# Reshaping a minibinder against rubrerythrin

The target is a bacterial rubrerythrin: MRSKFNIDEIFEIAEQIERNGAKFYSDSADIVPANSPSHKLLITLAEMEIKHEAIFASMRKDIISQEKMDSIMNPYFDPDGIAGMYLKSIADGQVFDINQPLLNRNESTETILKLALDREKDSIIFYLSIKEAISENLIQKNIDIIIKEEMSHIAYITSVLYNNTKR

The starting design is a 78-residue minibinder: MEIPDEEIADLSPHLQEVARDLFRKGQKYQREHGITDPVEILFVNFEIAKELAKENGLSNVDKVNVAQTVVLVFIANQ

The site is a helical surface of the target, where nonpolar side chains such as Ile124, Ile125, Met151, Ile154 and Ala155 lie alongside the charged Lys121, Glu132 and Lys148. The binder meets it with its second and third helices.

All the structures and binding effects here are computed, and none is measured. Each trial alters the working design, meaning the best one so far.

## Helix 3, from Tyr162 to Lys121 on the target

Is A76L an upgrade?

Prediction: No, a large downgrade. The binder's Ala76, near the end of helix 3, rests its methyl group against the target's Tyr162. With leucine there, the binder has no reliable modelled position on the target. Leucine often suits an aromatic neighbor, but this spot may have room only for something small. Alanine stays.

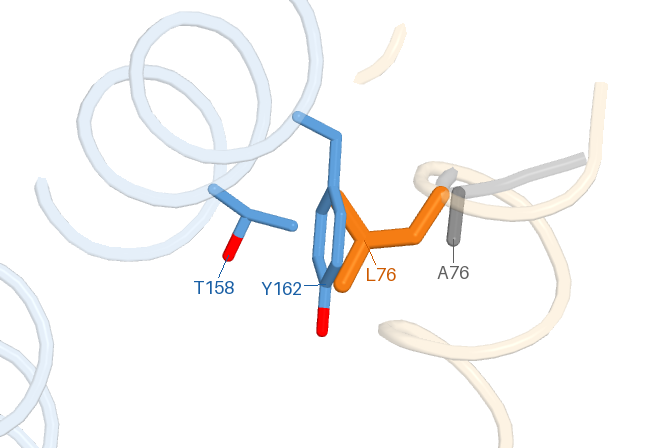
A76L laid onto the earlier pose, with the old side chain in gray, the new one in orange and the target's Thr158 and Tyr162 in blue. The close-ups each come from a single predicted structure, whose polar contacts are dashed; only those that persist from model to model count as bonds in the text.

Would N65K/Q68M disrupt binding to the target?

Prediction: No, binding looks about the same. On helix 3, Asn65 hydrogen-bonds to the target's Lys121, and Gln68 leans on that same lysine. After the changes, Lys65 has no steady partner, while Met68 lies against the target's Ile124 and Ile125.

The binder also shifts. Its Pro38, Val39 and Phe46 pick up the target's Ala155, Lys148 and Leu128, respectively, but Val39 leaves the target's Tyr156, and the binder's Leu42 lets go of Ile154 and Ala155. Gains and losses seem to cancel, and neither change is kept.

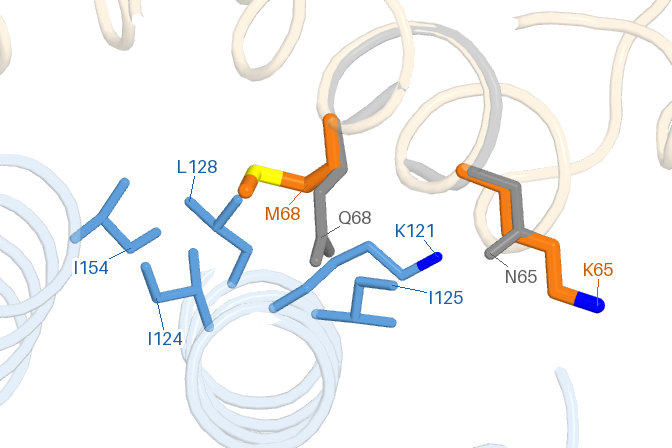
N65K/Q68M, with the old binder laid onto the new pose, beside the target's Lys121, Ile124, Ile125, Leu128 and Ile154.

## The nonpolar surface around the target's Met151 and Ile125

What does F46K do to complex formation?

Prediction: Complex formation is disfavored. Phe46, on binder helix 2, lays its ring against the target's Met151, and the lysine variant cannot be placed with confidence. Aromatic rings pair well with methionine's polarizable sulfur, so a flexible, charged side chain is probably a poor substitute.

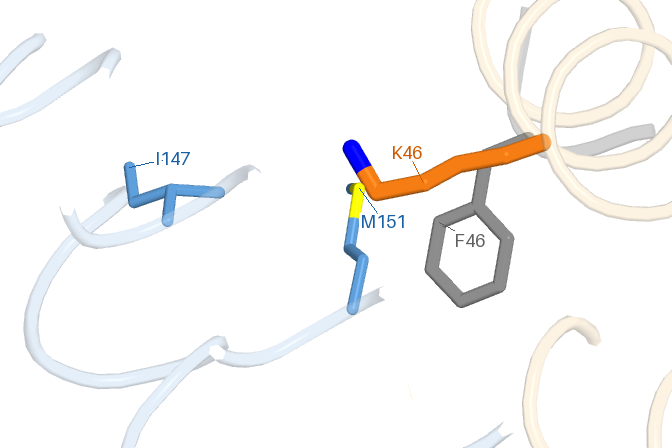
F46K overlaid on the earlier pose, near the target's Ile147 and Met151.

Is V64I an upgrade?

Prediction: No, a steep downgrade. Val64, on helix 3, nestles against the target's Lys121 and Ile125. Isoleucine is similarly branched and only one carbon larger, yet no convincing complex emerges. The likely reading is that valine already fills the available space.

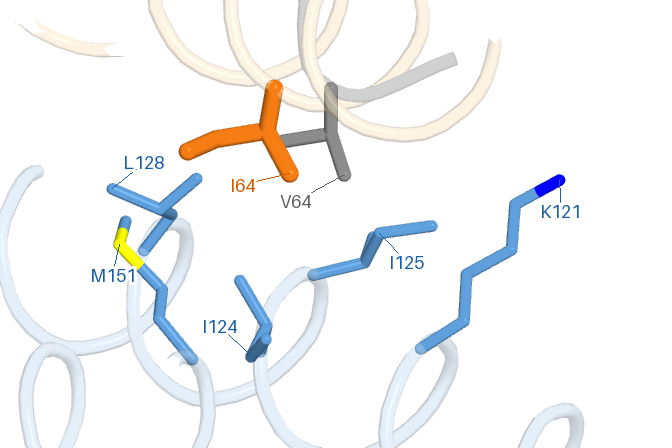
V64I among the target's Lys121, Ile124, Ile125, Leu128 and Met151.

Would V64A disrupt binding to the target?

Prediction: Yes, binding is severely disrupted. Alanine lacks the branches that valine presents to the target's Lys121 and Ile125, and the binder's placement again becomes uncertain. Since both a larger and a smaller side chain do much worse, this position appears to depend on a close fit. Valine stays.

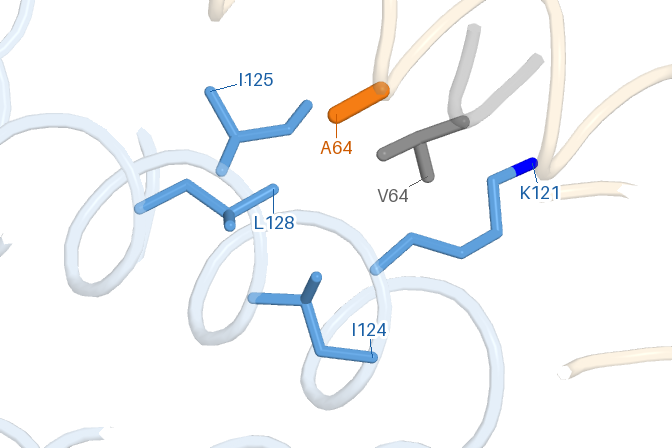
V64A facing the target's Lys121, Ile124, Ile125 and Leu128.

How does L42F affect complex formation?

Prediction: The complex becomes less favorable. Leu42, on helix 2, touches the target's Met151, Ile154 and Ala155. Phenylalanine keeps the position nonpolar but yields no dependable bound arrangement. Its broad, rigid ring may be too bulky to fit against this target helix.

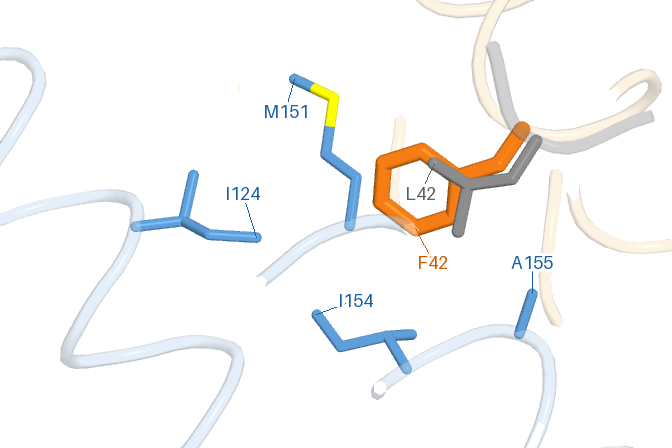
L42F beside the target's Ile124, Met151, Ile154 and Ala155.

## Along the target helix from Met151 to Tyr162

Is P38Y/A76L an upgrade?

Prediction: No, a major downgrade. Pro38, on helix 2, only grazes the target's Ala155 and Ser159, while the binder's Ala76 meets Tyr162. With both enlarged, the binder finds no clear seat. A76L is already very damaging alone, so this trial says little about the tyrosine.

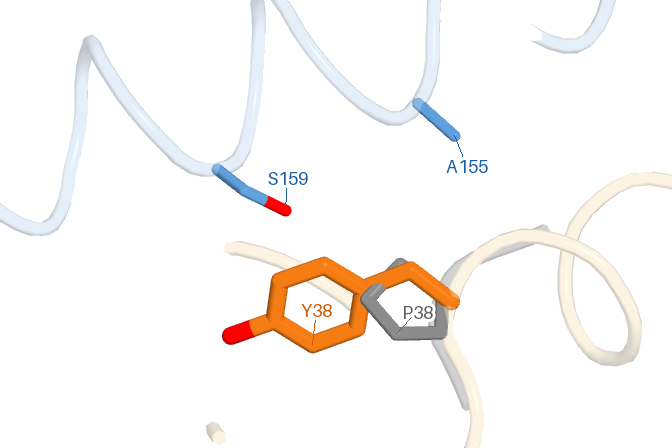
P38Y superimposed on the earlier pose, next to the target's Ala155 and Ser159.

Would F46L disrupt binding to the target?

Prediction: Yes, binding is badly disrupted. Leucine replaces the binder's ring at the target's Met151 with a shorter nonpolar group, and no trustworthy pose results. Taken with F46K, this suggests that being greasy is not enough here, and that the ring's reach or flat face matters.

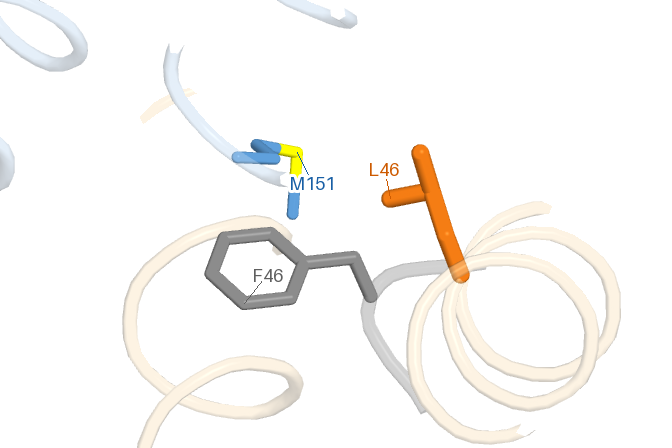
F46L opposite the target's Met151.

What happens to complex formation with I75T?

Prediction: It is strongly disfavored. Ile75, on helix 3, covers the target's Ala155 and Thr158, whereas the threonine variant has no well-defined interface. Threonine keeps the branched shape but is shorter and carries a hydroxyl, which is costly to bury without a partner. Either difference could be responsible.

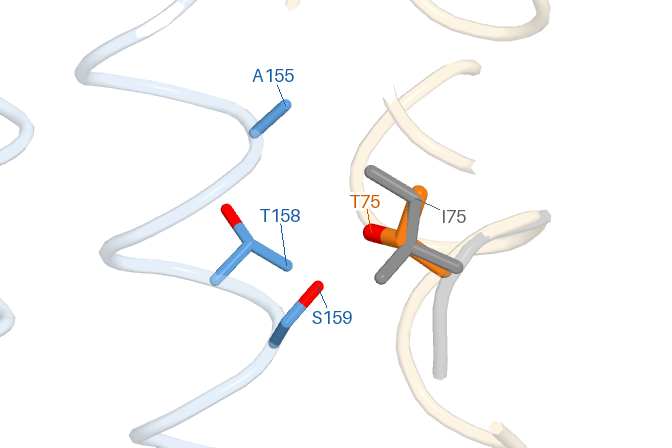
I75T laid onto the earlier pose, by the target's Ala155, Thr158 and Ser159.

Is V39S an upgrade?

Prediction: No, a big downgrade. Val39, on helix 2, sits against the target's Ser152 and Tyr156. Serine could in principle hydrogen-bond to either, but the variant has no credible docking position. Valine's nonpolar bulk is probably what suits this patch, even though both partners carry hydroxyls.

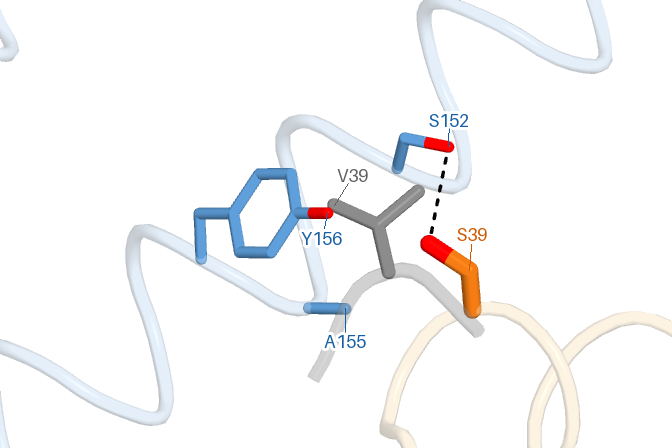
V39S with the target's Ser152, Ala155 and Tyr156.

Would L72T/I75S disrupt binding to the target?

Prediction: Yes, binding is disrupted. On helix 3, Leu72 contacts the target's Leu117 and Thr158, and Ile75 contacts its Ala155 and Thr158. Making both smaller and polar leaves the pose unresolved. Lost nonpolar packing is a plausible cause, in line with I75T, though the share due to each change is unknown.

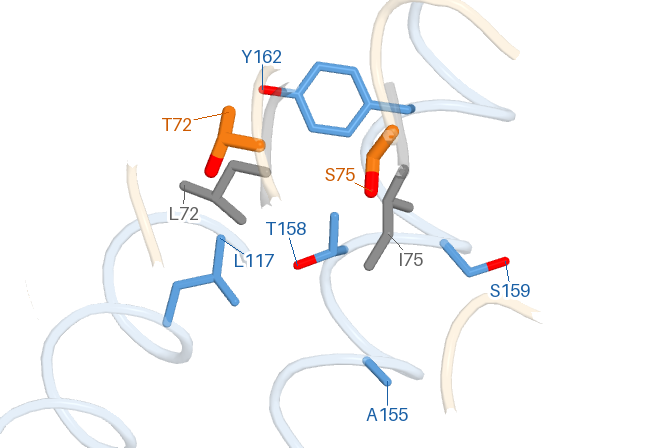
L72T/I75S across from the target's Leu117, Ala155, Thr158, Ser159 and Tyr162.

## Helix 1, behind the binding face

How does G26V affect complex formation?

Prediction: Complex formation is heavily disfavored. The binder's Gly26 has no lasting contact with the target, and the valine variant cannot be reliably positioned, so contacts don't explain the result. Perhaps the added side chain crowds the binder's own fold. The working design is still the starting sequence.

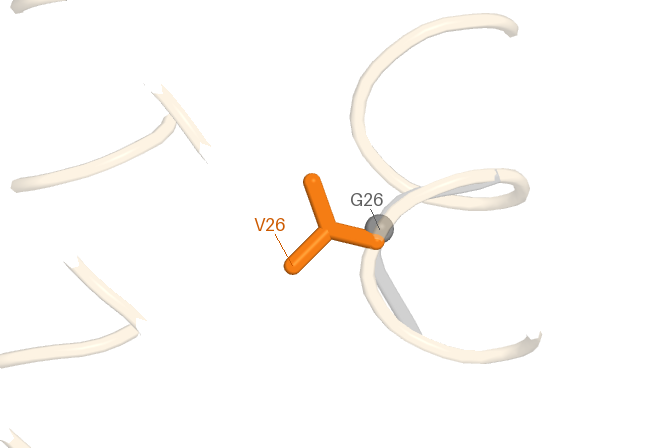
G26V overlaid on the earlier pose, with no target residue close enough to draw.

## Helix 3 opposite the target's Lys121

Is V61K/N65D an upgrade?

Prediction: Yes, an upgrade. The binder's Asp65 forms a salt bridge with the target's Lys121, where Asn65 offered a hydrogen bond. Nearby on helix 3, Val61 touched the target's Asp80 and Ile125, and Lys61 retains only Ile125.

Aspartate is close to asparagine in shape and adds a charge opposite to lysine's, which makes the salt bridge an appealing explanation. Neither change is tested alone, however, so the credit belongs to the pair. Both enter the working design.

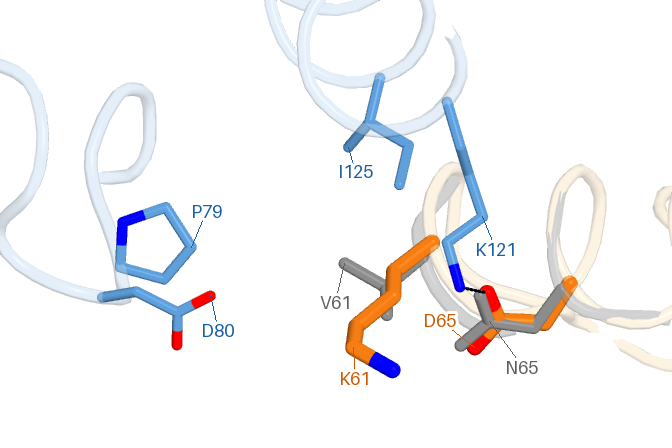
V61K/N65D near the target's Pro79, Asp80, Lys121 and Ile125.

Would Q68H disrupt binding to the target?

Prediction: No, it enhances binding. The binder's His68 keeps glutamine's contact with the target's Lys121 and also reaches Ile154. A compact, flat ring with polar nitrogens may be well suited to the boundary between a charged residue and a nonpolar one. Q68H is carried forward.

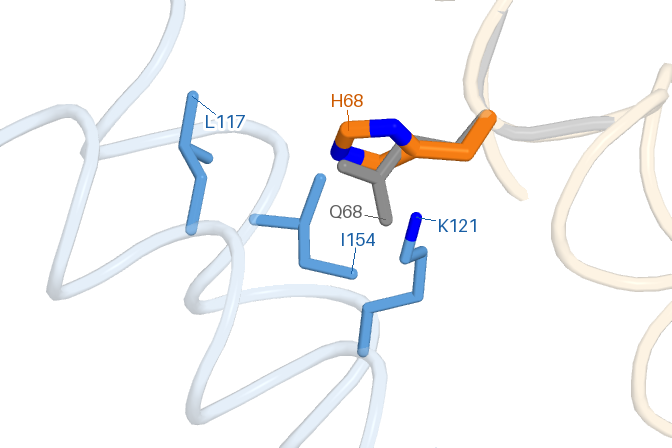
Q68H with the target's Leu117, Lys121 and Ile154.

## Near the target's Ala155 and Glu132

What does L42A do to complex formation?

Prediction: Complex formation is favored. Leu42 on helix 2 presses against the target's Met151, Ile154 and Ala155, while Ala42 merely brushes Met151 and Ala155. Reduced contact does not by itself explain a gain. One possibility, consistent with the poorer result for L42F, is that less bulk lets the surrounding helices settle together more comfortably. L42A joins the working design.

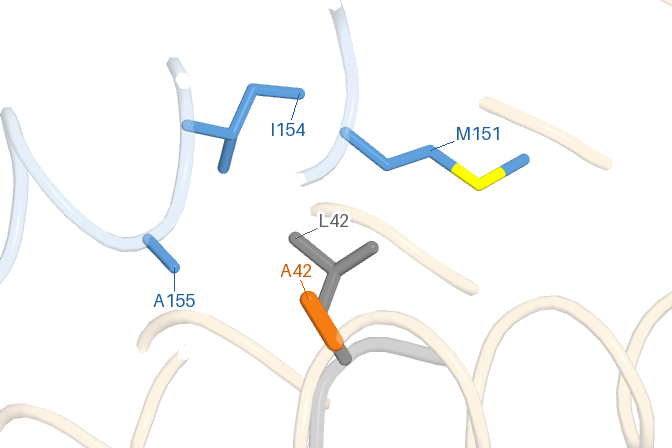
L42A facing the target's Met151, Ile154 and Ala155.

Is P38F/N60R an upgrade?

Prediction: No, a sharp downgrade. Pro38 on helix 2 skims the target's Ala155 and Ser159. Asn60, on helix 3 of the working design, lies against the target's Leu128 and hydrogen-bonds to Glu132. With both replaced, no dependable complex is found.

Arginine might seem a natural partner for glutamate, but it could be too long for this spot, or the new phenylalanine could be at fault. The trial cannot separate the two, and both are dropped.

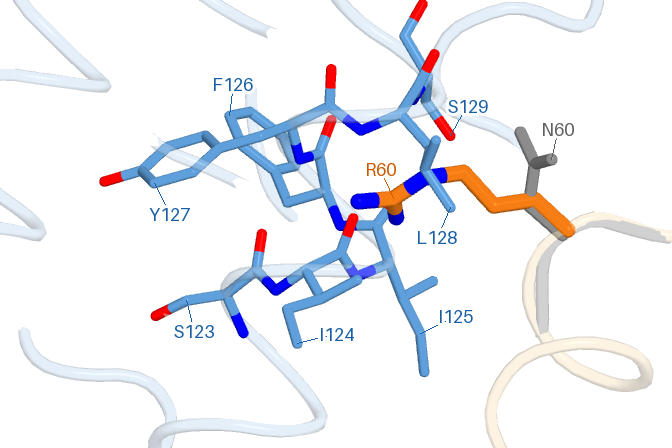
N60R laid onto the earlier pose, along the target stretch from Ser123 to Ser129, including Ile125 and Leu128.

## The whole interface

The best design carries L42A/V61K/N65D/Q68H. It is predicted to bind far better than the starting design, and its interface is modelled with confidence.

Its sequence is: MEIPDEEIADLSPHLQEVARDLFRKGQKYQREHGITDPVEIAFVNFEIAKELAKENGLSNKDKVDVAHTVVLVFIANQ

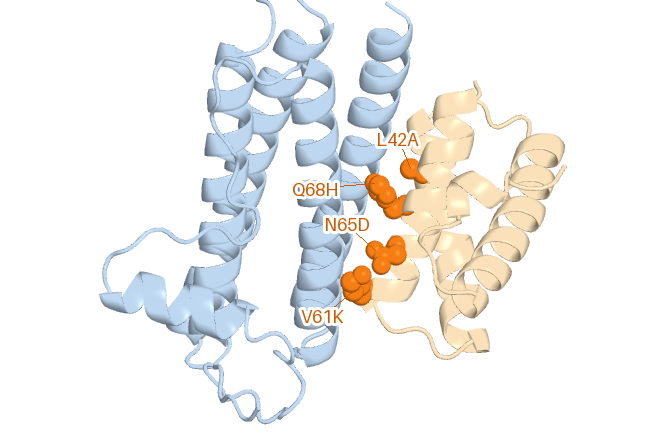
The final complex, with the target in pale blue, the binder in pale orange and the side chains that differ from the start as orange spheres.

So what does this target want from a binder? The predictions favor a closely fitted nonpolar face. On binder helix 2, that means Val39 against the target's Ser152 and Tyr156, and the aromatic Phe46 against Met151. The binder's Phe43 also meets Lys148 and Met151, though no trial probes it. Position 42 does best with a small side chain, alanine.

On helix 3, they favor a valine-sized residue at 64 against the target's Lys121, Ile124 and Ile125, isoleucine at 75 over Ala155 and Thr158, and a small alanine at 76 beside Tyr162. The binder's Leu72 has a less certain role, since it is never changed alone and is not among the final design's main contacts.

Polar groups complete the modelled interface. The binder's Asn60 hydrogen-bonds to Glu132, and its His68 spans Lys121 and Ile154. An acidic residue at binder position 65 pairs with Lys121, and is favored together with a lysine at 61 resting on the target's Ile125.

The predictions argue against extra bulk at binder positions 42, 64 and 76, and against shrinking Val64. They also discourage small polar residues at 39 and 75, giving up the ring at 46, and putting valine in place of Gly26, even though that residue lies outside the binding face.